The target is adenine phosphoribosyltransferase.

Target sequence: MEYEYYNQFINKKTKGRYDVTPIFENPEVFSNLLNDLIAPFKDANFDKIAGLDALGFVIGGALAQKMNKGFICIRKGGKLPGINDTVLKTSSFVDYTNTSKSFEINKSSIKKGEKILLVDEWIETGAQMKAAVKLIKELGGKIIGISSLCSHKNKQTEILFNKYNLKAIRIIDEM

Starting minibinder sequence: MTLREAYSQAADAAVEYLEANPGSDSPPDRRTFDDYVELEDLFLVALDPDDEEAFAEFWRFVNR

Here is the predicted structure of the unmutated complex.
């Protein structure tokens, strides 16, 4: 499906970020999204899917079950229930809005050398996705690609396209 | 010093500058923000333990 197919379901009567959640409510639309997200990686060899809090869990969890793969939650800082020595947190990072953020992963989620497909619905500045890449790499994981419904392409996100094989159904070019 | 410690020390000044220019209708200083983005990307690539050139490039940037 082309992006225009998904665009008709996106709620744009919002303050700030568009609401993509209507895509998940329609079983045919959601199934089409999962098929389109995996299509660039259909012949890739990977072990697990990781998704970012919160909508990356919806997309990534459904895709992981469809692909018969394990799913890894990358949670916003402080949300994983494990004790500190079992959880890896990013250093704080600042996005373009000057908001300090962090993410967490369970240290046991990835064994060294495991191949990971990352997913999220929308990548704008890439700061959150870069935090996810850092966590996976610090645990010895290998990123085989990143899949999203939409991604901005700019100076901040360029590395995700060039080094981490980001594929998006829609690319908003801001170079 | 560890790779993470080197990153954190080099990033502190850029983060402090960005926080002193809080989110408003005006963007932060693009030069300092661009340096922060470059430092972050170099750190990201340097996390590959088999890429000695990536680590060397990160270290050169940190020490400039």
């Amino acid at each position: 499906m082309e992006y225009e197919y998904y665009n008709q379901f996106i709620n744009k009567k919002t303050k700030g970020r568009y609401d993509v959640t209507p895509i998940f409510e329609n079983p045919e639309v959601f199934s089409n999204l999962l098929n389109d997200l995996i299509a660039p990686f259909k012949d890739a060899n990977f072990d697990k899917i990781a998704g970012l809090d919160a909508l990356g869990f919806v997309i990534g969890g459904a895709l992981a079950q469809k692909m018969n793969k394990g799913f890894i939650c990358i949670r916003k800082g402080g949300k994983l229930p494990g004790i500190n020595d079992t959880v890896l947190k990013t250093s704080s990072f600042v996005d373009y809005t000057n908001t300090s953020k962090s993410f967490e992963i369970n240290k046991s989620s990835i064994k060294k050398g495991e191949k990971i497909l990352l997913v999220d619905e929308w990548i704008e500045t890439g700061a959150q996705m870069k935090a996810a890449v850092k966590l996976i790499k610090e645990l010895g994981g290998k990123i085989i690609g990143i899949s999203s419904l939409c991604s901005h392409k700019n100076k901040q996100t360029e590395i995700l396209f060039n080094k981490y094989n980001l594929k998006a159904i829609r690319i908003i070019d801001e170079m | 010093m560890t790779l993470r410690e080197a990153y954190s020390q080099a990033a502190d000044a850029a983060v402090e500058y960005l926080e002193a220019n809080p989110g408003s209708d005006s963007p932060p200083d693009r030069r300092t923000f661009d340096d922060y983005v470059e430092l972050e990307d170099l750190f990201l690539v340097a996390l590959d333990p088999d890429d000695e050139e990536a680590f060397a490039e990160f270290w050169r940037f940190v020490n400039r």

No experiments stand behind the structures or binding outcomes described here; all are computed predictions.

## Candidate 1: Pro22Arg and Leu44Met

Problem: The binder's loop residue Pro22 has no steady target contact. Leu44, in helix 2, rests against target Lys130, Val133, Lys134 and Tyr164, with a backbone hydrogen bond to Lys137. What would you anticipate from Pro22Arg with Leu44Met?

Solution: A large predicted improvement, making this the parent sequence for further substitutions. Arg22 reaches target Asn98 and Thr99, while Met44 keeps leucine's contacts and adds target Ile159. Flexible methionine may fit this patch better, though either substitution could drive the gain.

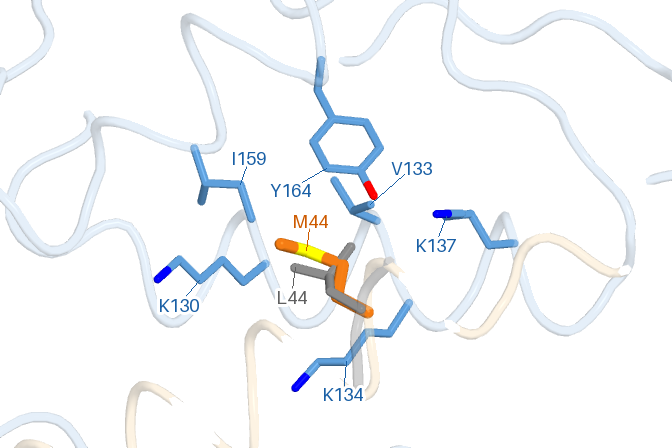
Leu44Met, with the old side chain gray, the new one orange, and target residues including Val133, Ile159 and Tyr164 blue. In every panel, a dashed line is a polar contact in that particular model; the text goes by what most predictions agree on, which may be fewer bonds.

## Candidate 2: Arg4Lys and Ala20Gln

Problem: In binder helix 1, Arg4 forms a salt bridge with target Glu138 and a hydrogen bond to the target's Lys89 backbone. Ala20 has no stable partner. How would Arg4Lys with Ala20Gln affect complex formation?

Solution: It is predicted to be disfavoured, so the parent sequence stays. Lys4 keeps the salt bridge but loses the hydrogen bond, and Gln20 gains no lasting contact. Arginine's branched tip probably serves two partners more easily than lysine's single amine.

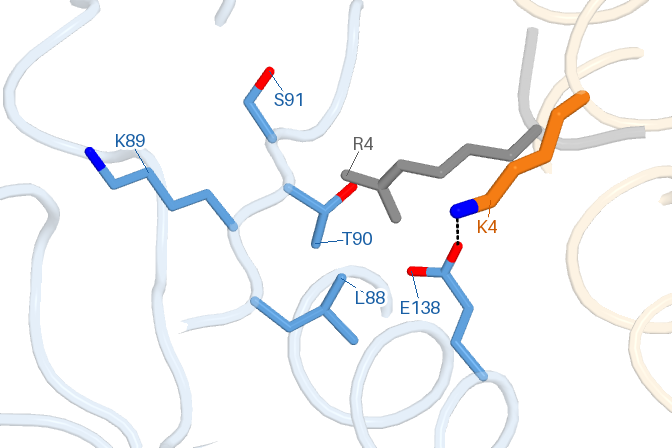
Arg4Lys beside target Lys89 and Glu138.

## Candidate 3: Arg30Phe

Problem: Arg30, in binder helix 2, lies against target Tyr96. What is Arg30Phe likely to do to binding?

Solution: Diminish it greatly, the prediction says, and it is set aside. Phe30 finds no steady contact, the binder shifts, and its distant Arg4 and Ser8 lose their polar links to the target. This site may suit a flexible, charged side chain better than a rigid ring.

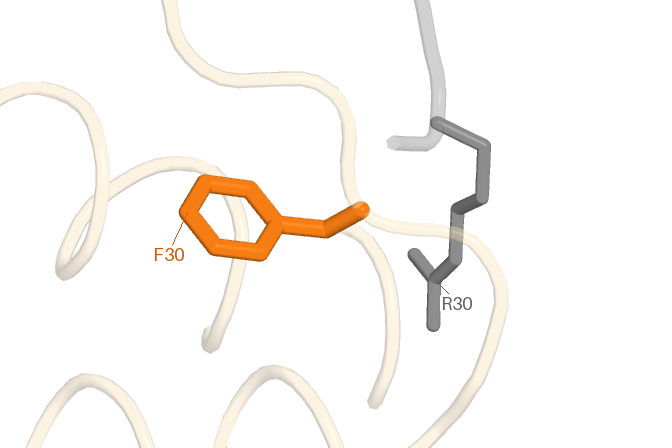
Arg30Phe, with the old binder overlaid on the new pose and no target residue near enough to draw.

## Candidate 4: Phe43Tyr

Problem: Phe43, in binder helix 2, leans on target Lys134. Assuming Phe43Tyr is introduced, is binding predicted to drop?

Solution: No, it is predicted to rise, and Tyr43 joins the parent sequence. The ring still meets Lys134, and the added hydroxyl hydrogen bonds to target Glu138, the likely source of the gain. Binder Tyr7 also settles against Lys134, and binder Val15 against target Phe93 and Val94.

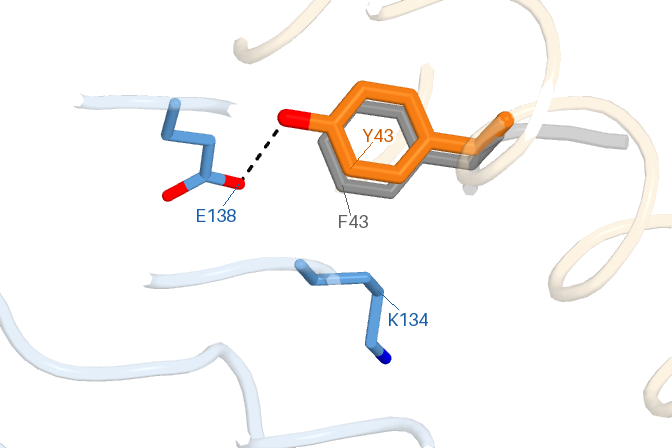
Phe43Tyr beside target Lys134 and Glu138.

## Candidate 5: Arg4His and Asp41Ile

Problem: Binder Arg4 links target Lys89 and Glu138. Asp41, in binder helix 2, forms a salt bridge with target Lys130 and touches Ile159. What would you expect from Arg4His with Asp41Ile?

Solution: A large predicted decline, so neither is kept. His4 merely rests against Glu138, and Ile41 only grazes Ile159. Losing two salt bridges and a hydrogen bond is a plausible cause, though each substitution's share is unknown.

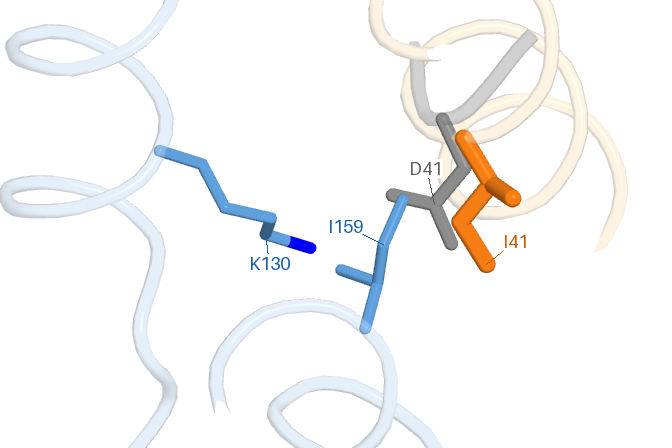
Asp41Ile beside target Lys130 and Ile159.

## Candidate 6: Ser8Gln

Problem: Ser8, in binder helix 1, hydrogen bonds to target Ser91. Can you predict the effect of Ser8Gln on complex formation?

Solution: It is predicted to be roughly unaffected, and the parent sequence stands. Gln8 has no lasting target contact. Either the serine's bond is worth little, or new contacts from binder Arg30 and Phe33 to target Tyr96 and Asp95 compensate.

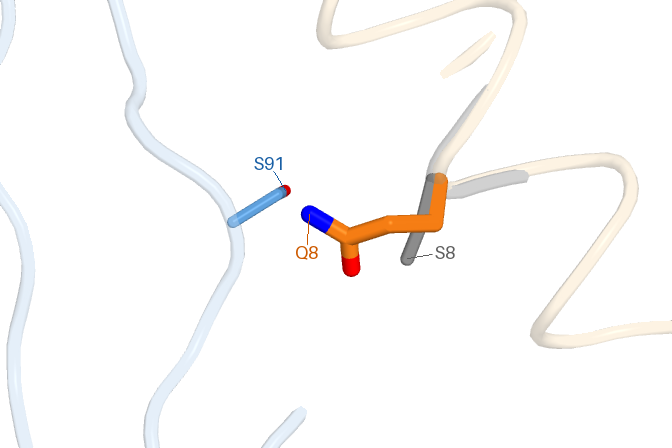
Ser8Gln beside target Ser91.

## Candidate 7: Tyr43Trp

Problem: Binder Tyr43 contacts target Lys134 and hydrogen bonds to Glu138. What is Tyr43Trp likely to do?

Solution: Sharply diminish predicted binding, so tyrosine stays. Trp43 retains the Lys134 contact but loses the hydrogen bond, while binder Tyr7, Phe33 and Tyr36 each lose a contact. Phenylalanine also lacks that bond, so the larger penalty here may reflect tryptophan's bulk.

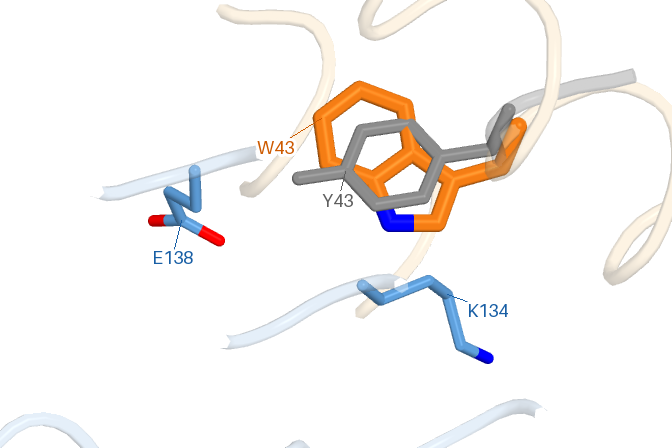
Tyr43Trp beside target Lys134 and Glu138.

## Candidate 8: Tyr7Glu

Problem: Tyr7, in binder helix 1, lies along target Lys134 and hydrogen bonds to it. With Tyr7Glu, is binding predicted to drop?

Solution: Yes, it is predicted to drop, and the parent sequence is unchanged. Despite its negative charge, Glu7 does not pair with Lys134. It bonds to target Ser91, which binder Ser8 releases. The ring's packing against the lysine probably matters more than an opposite charge nearby.

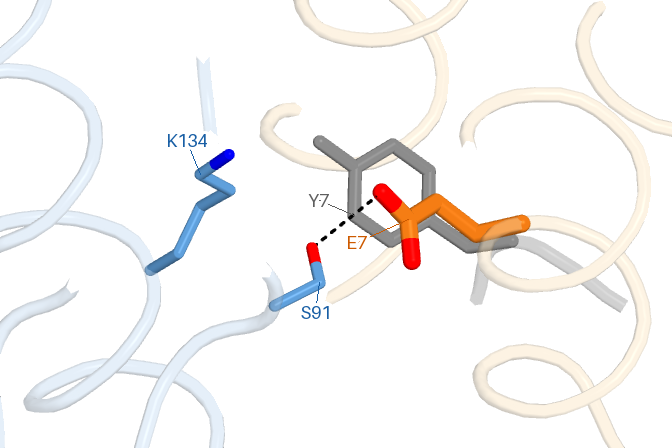
Tyr7Glu with target Ser91 and Lys134.

## Candidate 9: Phe33Lys and Met44Ile

Problem: In binder helix 2, Phe33 touches target Tyr96 and Gln156, while Met44 nestles among target Lys130, Val133, Lys134, Ile159 and Tyr164. What would you anticipate from Phe33Lys with Met44Ile?

Solution: A steep predicted decline, and both are discarded. Lys33 only brushes target Val94, and Ile44 loses Val133 while keeping the other contacts. Lost aromatic packing and isoleucine's shorter reach could both contribute.

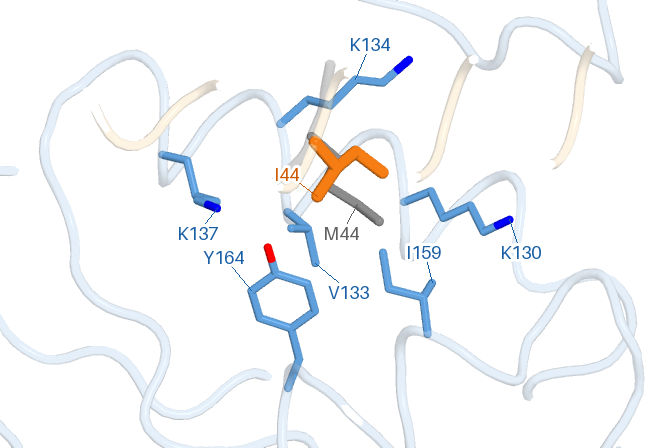
Met44Ile among target residues including Val133, Ile159 and Tyr164.

## Candidate 10: Phe33Lys and Val45Pro

Problem: Binder Phe33 meets target Tyr96 and Gln156, and Val45, in the same helix, meets target Lys163. How would Phe33Lys with Val45Pro affect complex formation?

Solution: It is predicted to be strongly disfavoured, so the parent sequence stays. The binder cannot be placed reliably, leaving no contacts to interpret. Proline lacks the backbone NH that a helix uses for hydrogen bonding, which may compound the loss of the ring.

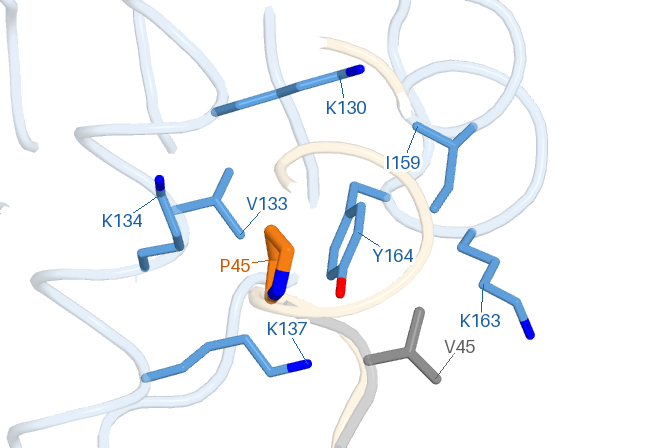
Val45Pro overlaid on the parent's pose, near target Ile159, Lys163 and Tyr164.

## Candidate 11: Leu18Lys and Glu40Lys

Problem: Leu18, in binder helix 1, touches target Val94 and Tyr96. Glu40, in binder helix 2, lies against target Lys130 and Lys134, forming a salt bridge with the latter. What are Leu18Lys and Glu40Lys together likely to do?

Solution: Greatly diminish predicted binding, and neither carries forward. No trustworthy arrangement of the complex emerges. Presumably Lys40 repels the target lysines, while Lys18 brings charge to a hydrophobic contact.

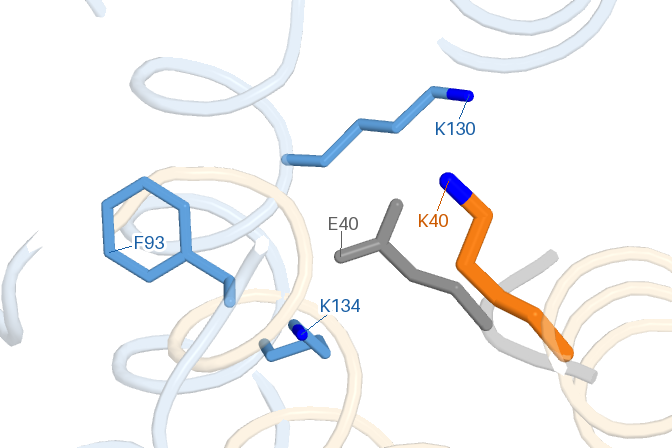
Glu40Lys overlaid on the parent's pose, with target Phe93, Lys130 and Lys134.

## Candidate 12: Phe33Gln and Tyr43Phe

Problem: Binder Phe33 contacts target Tyr96 and Gln156, and binder Tyr43 engages target Lys134 and Glu138. Assuming Phe33Gln and Tyr43Phe are introduced, is binding predicted to drop?

Solution: Yes, it is predicted to drop a long way, and the parent sequence remains. Gln33 touches Tyr96 and makes a backbone hydrogen bond to it but loses Gln156, while Phe43 cannot bond to Glu138. Candidate 4 suggests that the missing hydroxyl explains at least part of the fall.

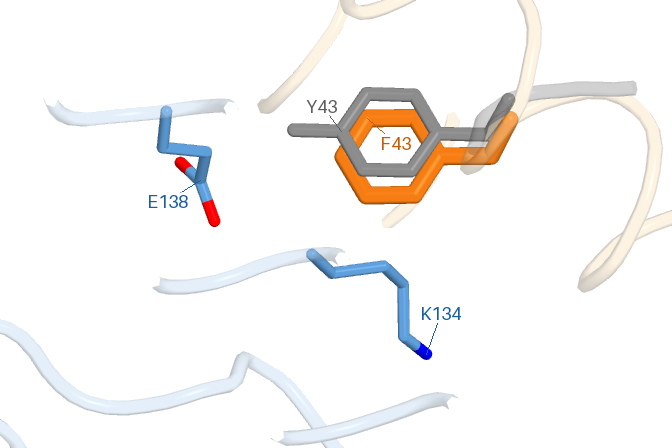
Tyr43Phe beside target Lys134 and Glu138.

## Candidate 13: Phe33Val and Leu47Lys

Problem: Binder Phe33 sits against target Tyr96 and Gln156. Leu47, late in the same helix, covers target Lys134, Lys137 and Glu138. What would you expect from Phe33Val with Leu47Lys?

Solution: A large predicted decline, so both are dropped. The modelled placement is too uncertain to reveal contacts. Valine may be too small to replace the ring, and Lys47 would put positive charge near two target lysines.

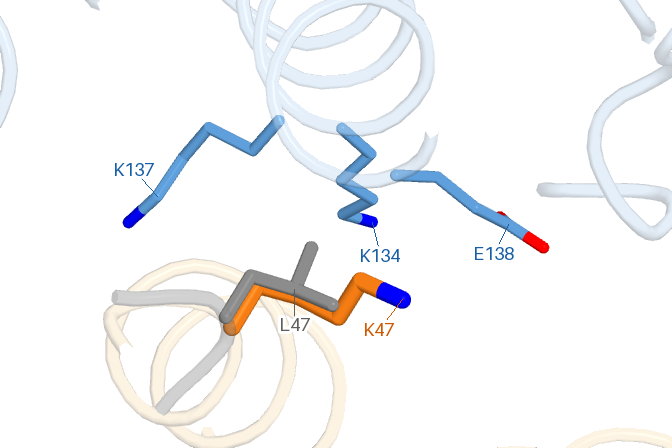
Leu47Lys with target Lys134, Lys137 and Glu138.

## Candidate 14: Asp29Val and Asp41Asn

Problem: In binder helix 2, Asp29 has no steady target partner, while Asp41 pairs with the charge of target Lys130 and touches Ile159. How would Asp29Val with Asp41Asn affect complex formation?

Solution: It is predicted to be favoured, and this becomes the parent sequence. Val29 meets target Tyr96, which also gains a hydrogen bond from binder Asp25. Asn41 keeps Ile159 and trades the salt bridge for a hydrogen bond to Lys130. Better enclosure of Tyr96 may explain the gain, but neither substitution is tested alone.

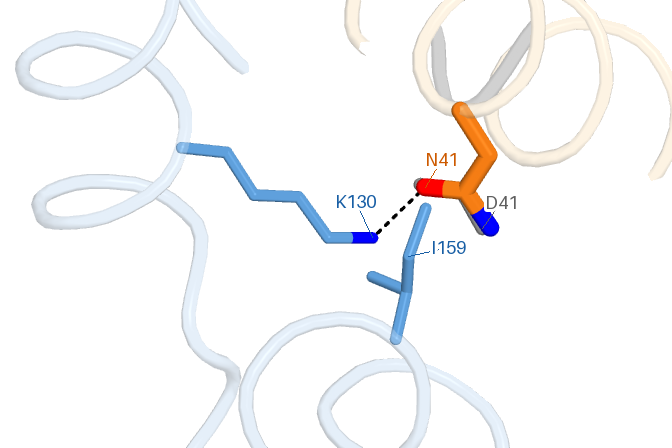
Asp41Asn beside target Lys130 and Ile159.

## Candidate 15: Phe33Trp and Tyr43Lys

Problem: Binder Phe33 now touches target Phe93, Asp95, Tyr96 and Gln156, while binder Tyr43 holds target Lys134 and Glu138. What is Phe33Trp with Tyr43Lys likely to do?

Solution: Severely diminish predicted binding, leaving the parent sequence in place. Without a dependable model of the complex, any explanation is tentative. Tryptophan may crowd the target loop, and Lys43 removes a ring and its hydroxyl while adding like charge beside Lys134.

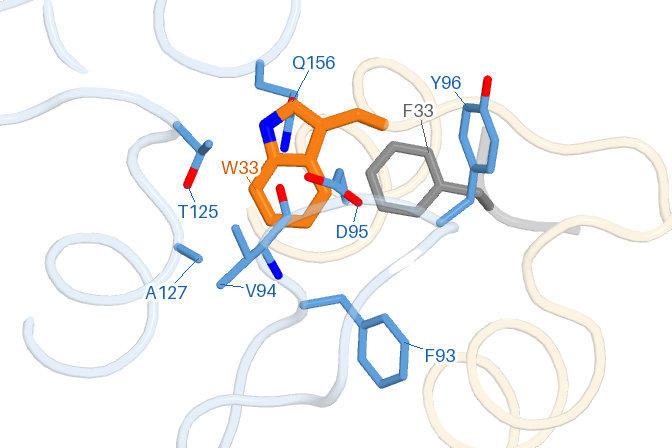
Phe33Trp overlaid on the parent's pose, near target Phe93, Asp95, Tyr96 and Gln156.

## Candidate 16: Asp25Asn and Thr32Val

Problem: The binder's loop residue Asp25 touches and hydrogen bonds to target Tyr96. Thr32, in binder helix 2, has no stable target contact. With Asp25Asn and Thr32Val, is binding predicted to drop?

Solution: No, it is predicted to stay about level, and the parent sequence is retained. Neither new residue steadily engages the target. Gains elsewhere, including a salt bridge from binder Asp48 to target Lys137, may offset the lost bond.

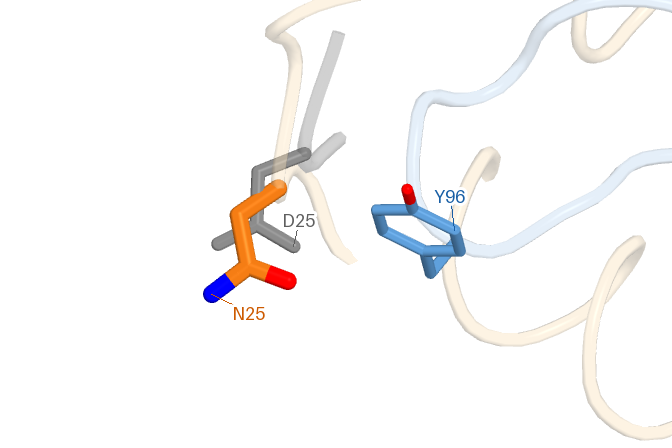
Asp25Asn beside target Tyr96.

## What the predictions favour

Candidate 14 ranks best overall, with predicted binding far better than the starting sequence's. It carries Pro22Arg, Asp29Val, Asp41Asn, Phe43Tyr and Leu44Met.

Its sequence: MTLREAYSQAADAAVEYLEANRGSDSPPVRRTFDDYVELENLYMVALDPDDEEAFAEFWRFVNR

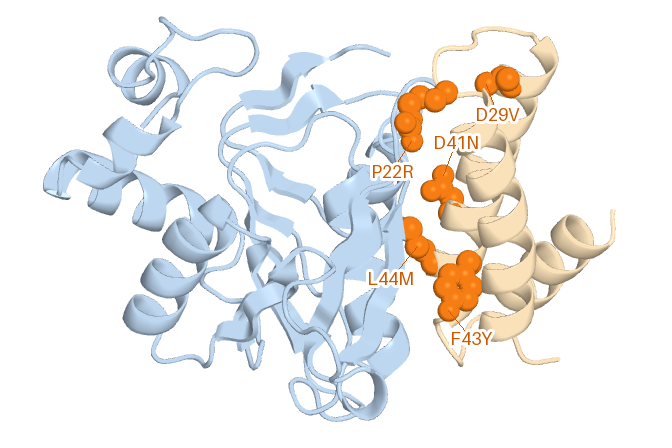
The whole final complex, with the target pale blue, the binder pale orange, and side chains that differ from the start as orange spheres.

Binder helix 2 carries most of the modelled interface. The predictions favour flexible, hydrophobic Met44 against target Val133, Ile159 and Tyr164, and binder Val29 and Phe33 against target Tyr96. Facing the target's lysines, they favour acidic Glu40, polar Asn41 and nonpolar Leu47. These preferences all rest on paired substitutions, as do those for binder Arg4 at target Glu138 and binder Arg22 at target Thr99.

The cleanest evidence supports keeping Arg30 and two binder tyrosines, each combining ring packing with a hydrogen bond: Tyr7 at target Lys134, and Tyr43 across target Lys134 and Glu138. Binder positions 8, 25 and 32 appear more tolerant.

The predictions argue against extra bulk at binder position 43 and, less directly, against replacing Phe33, putting proline in helix 2, or adding positive charge opposite the target's lysines.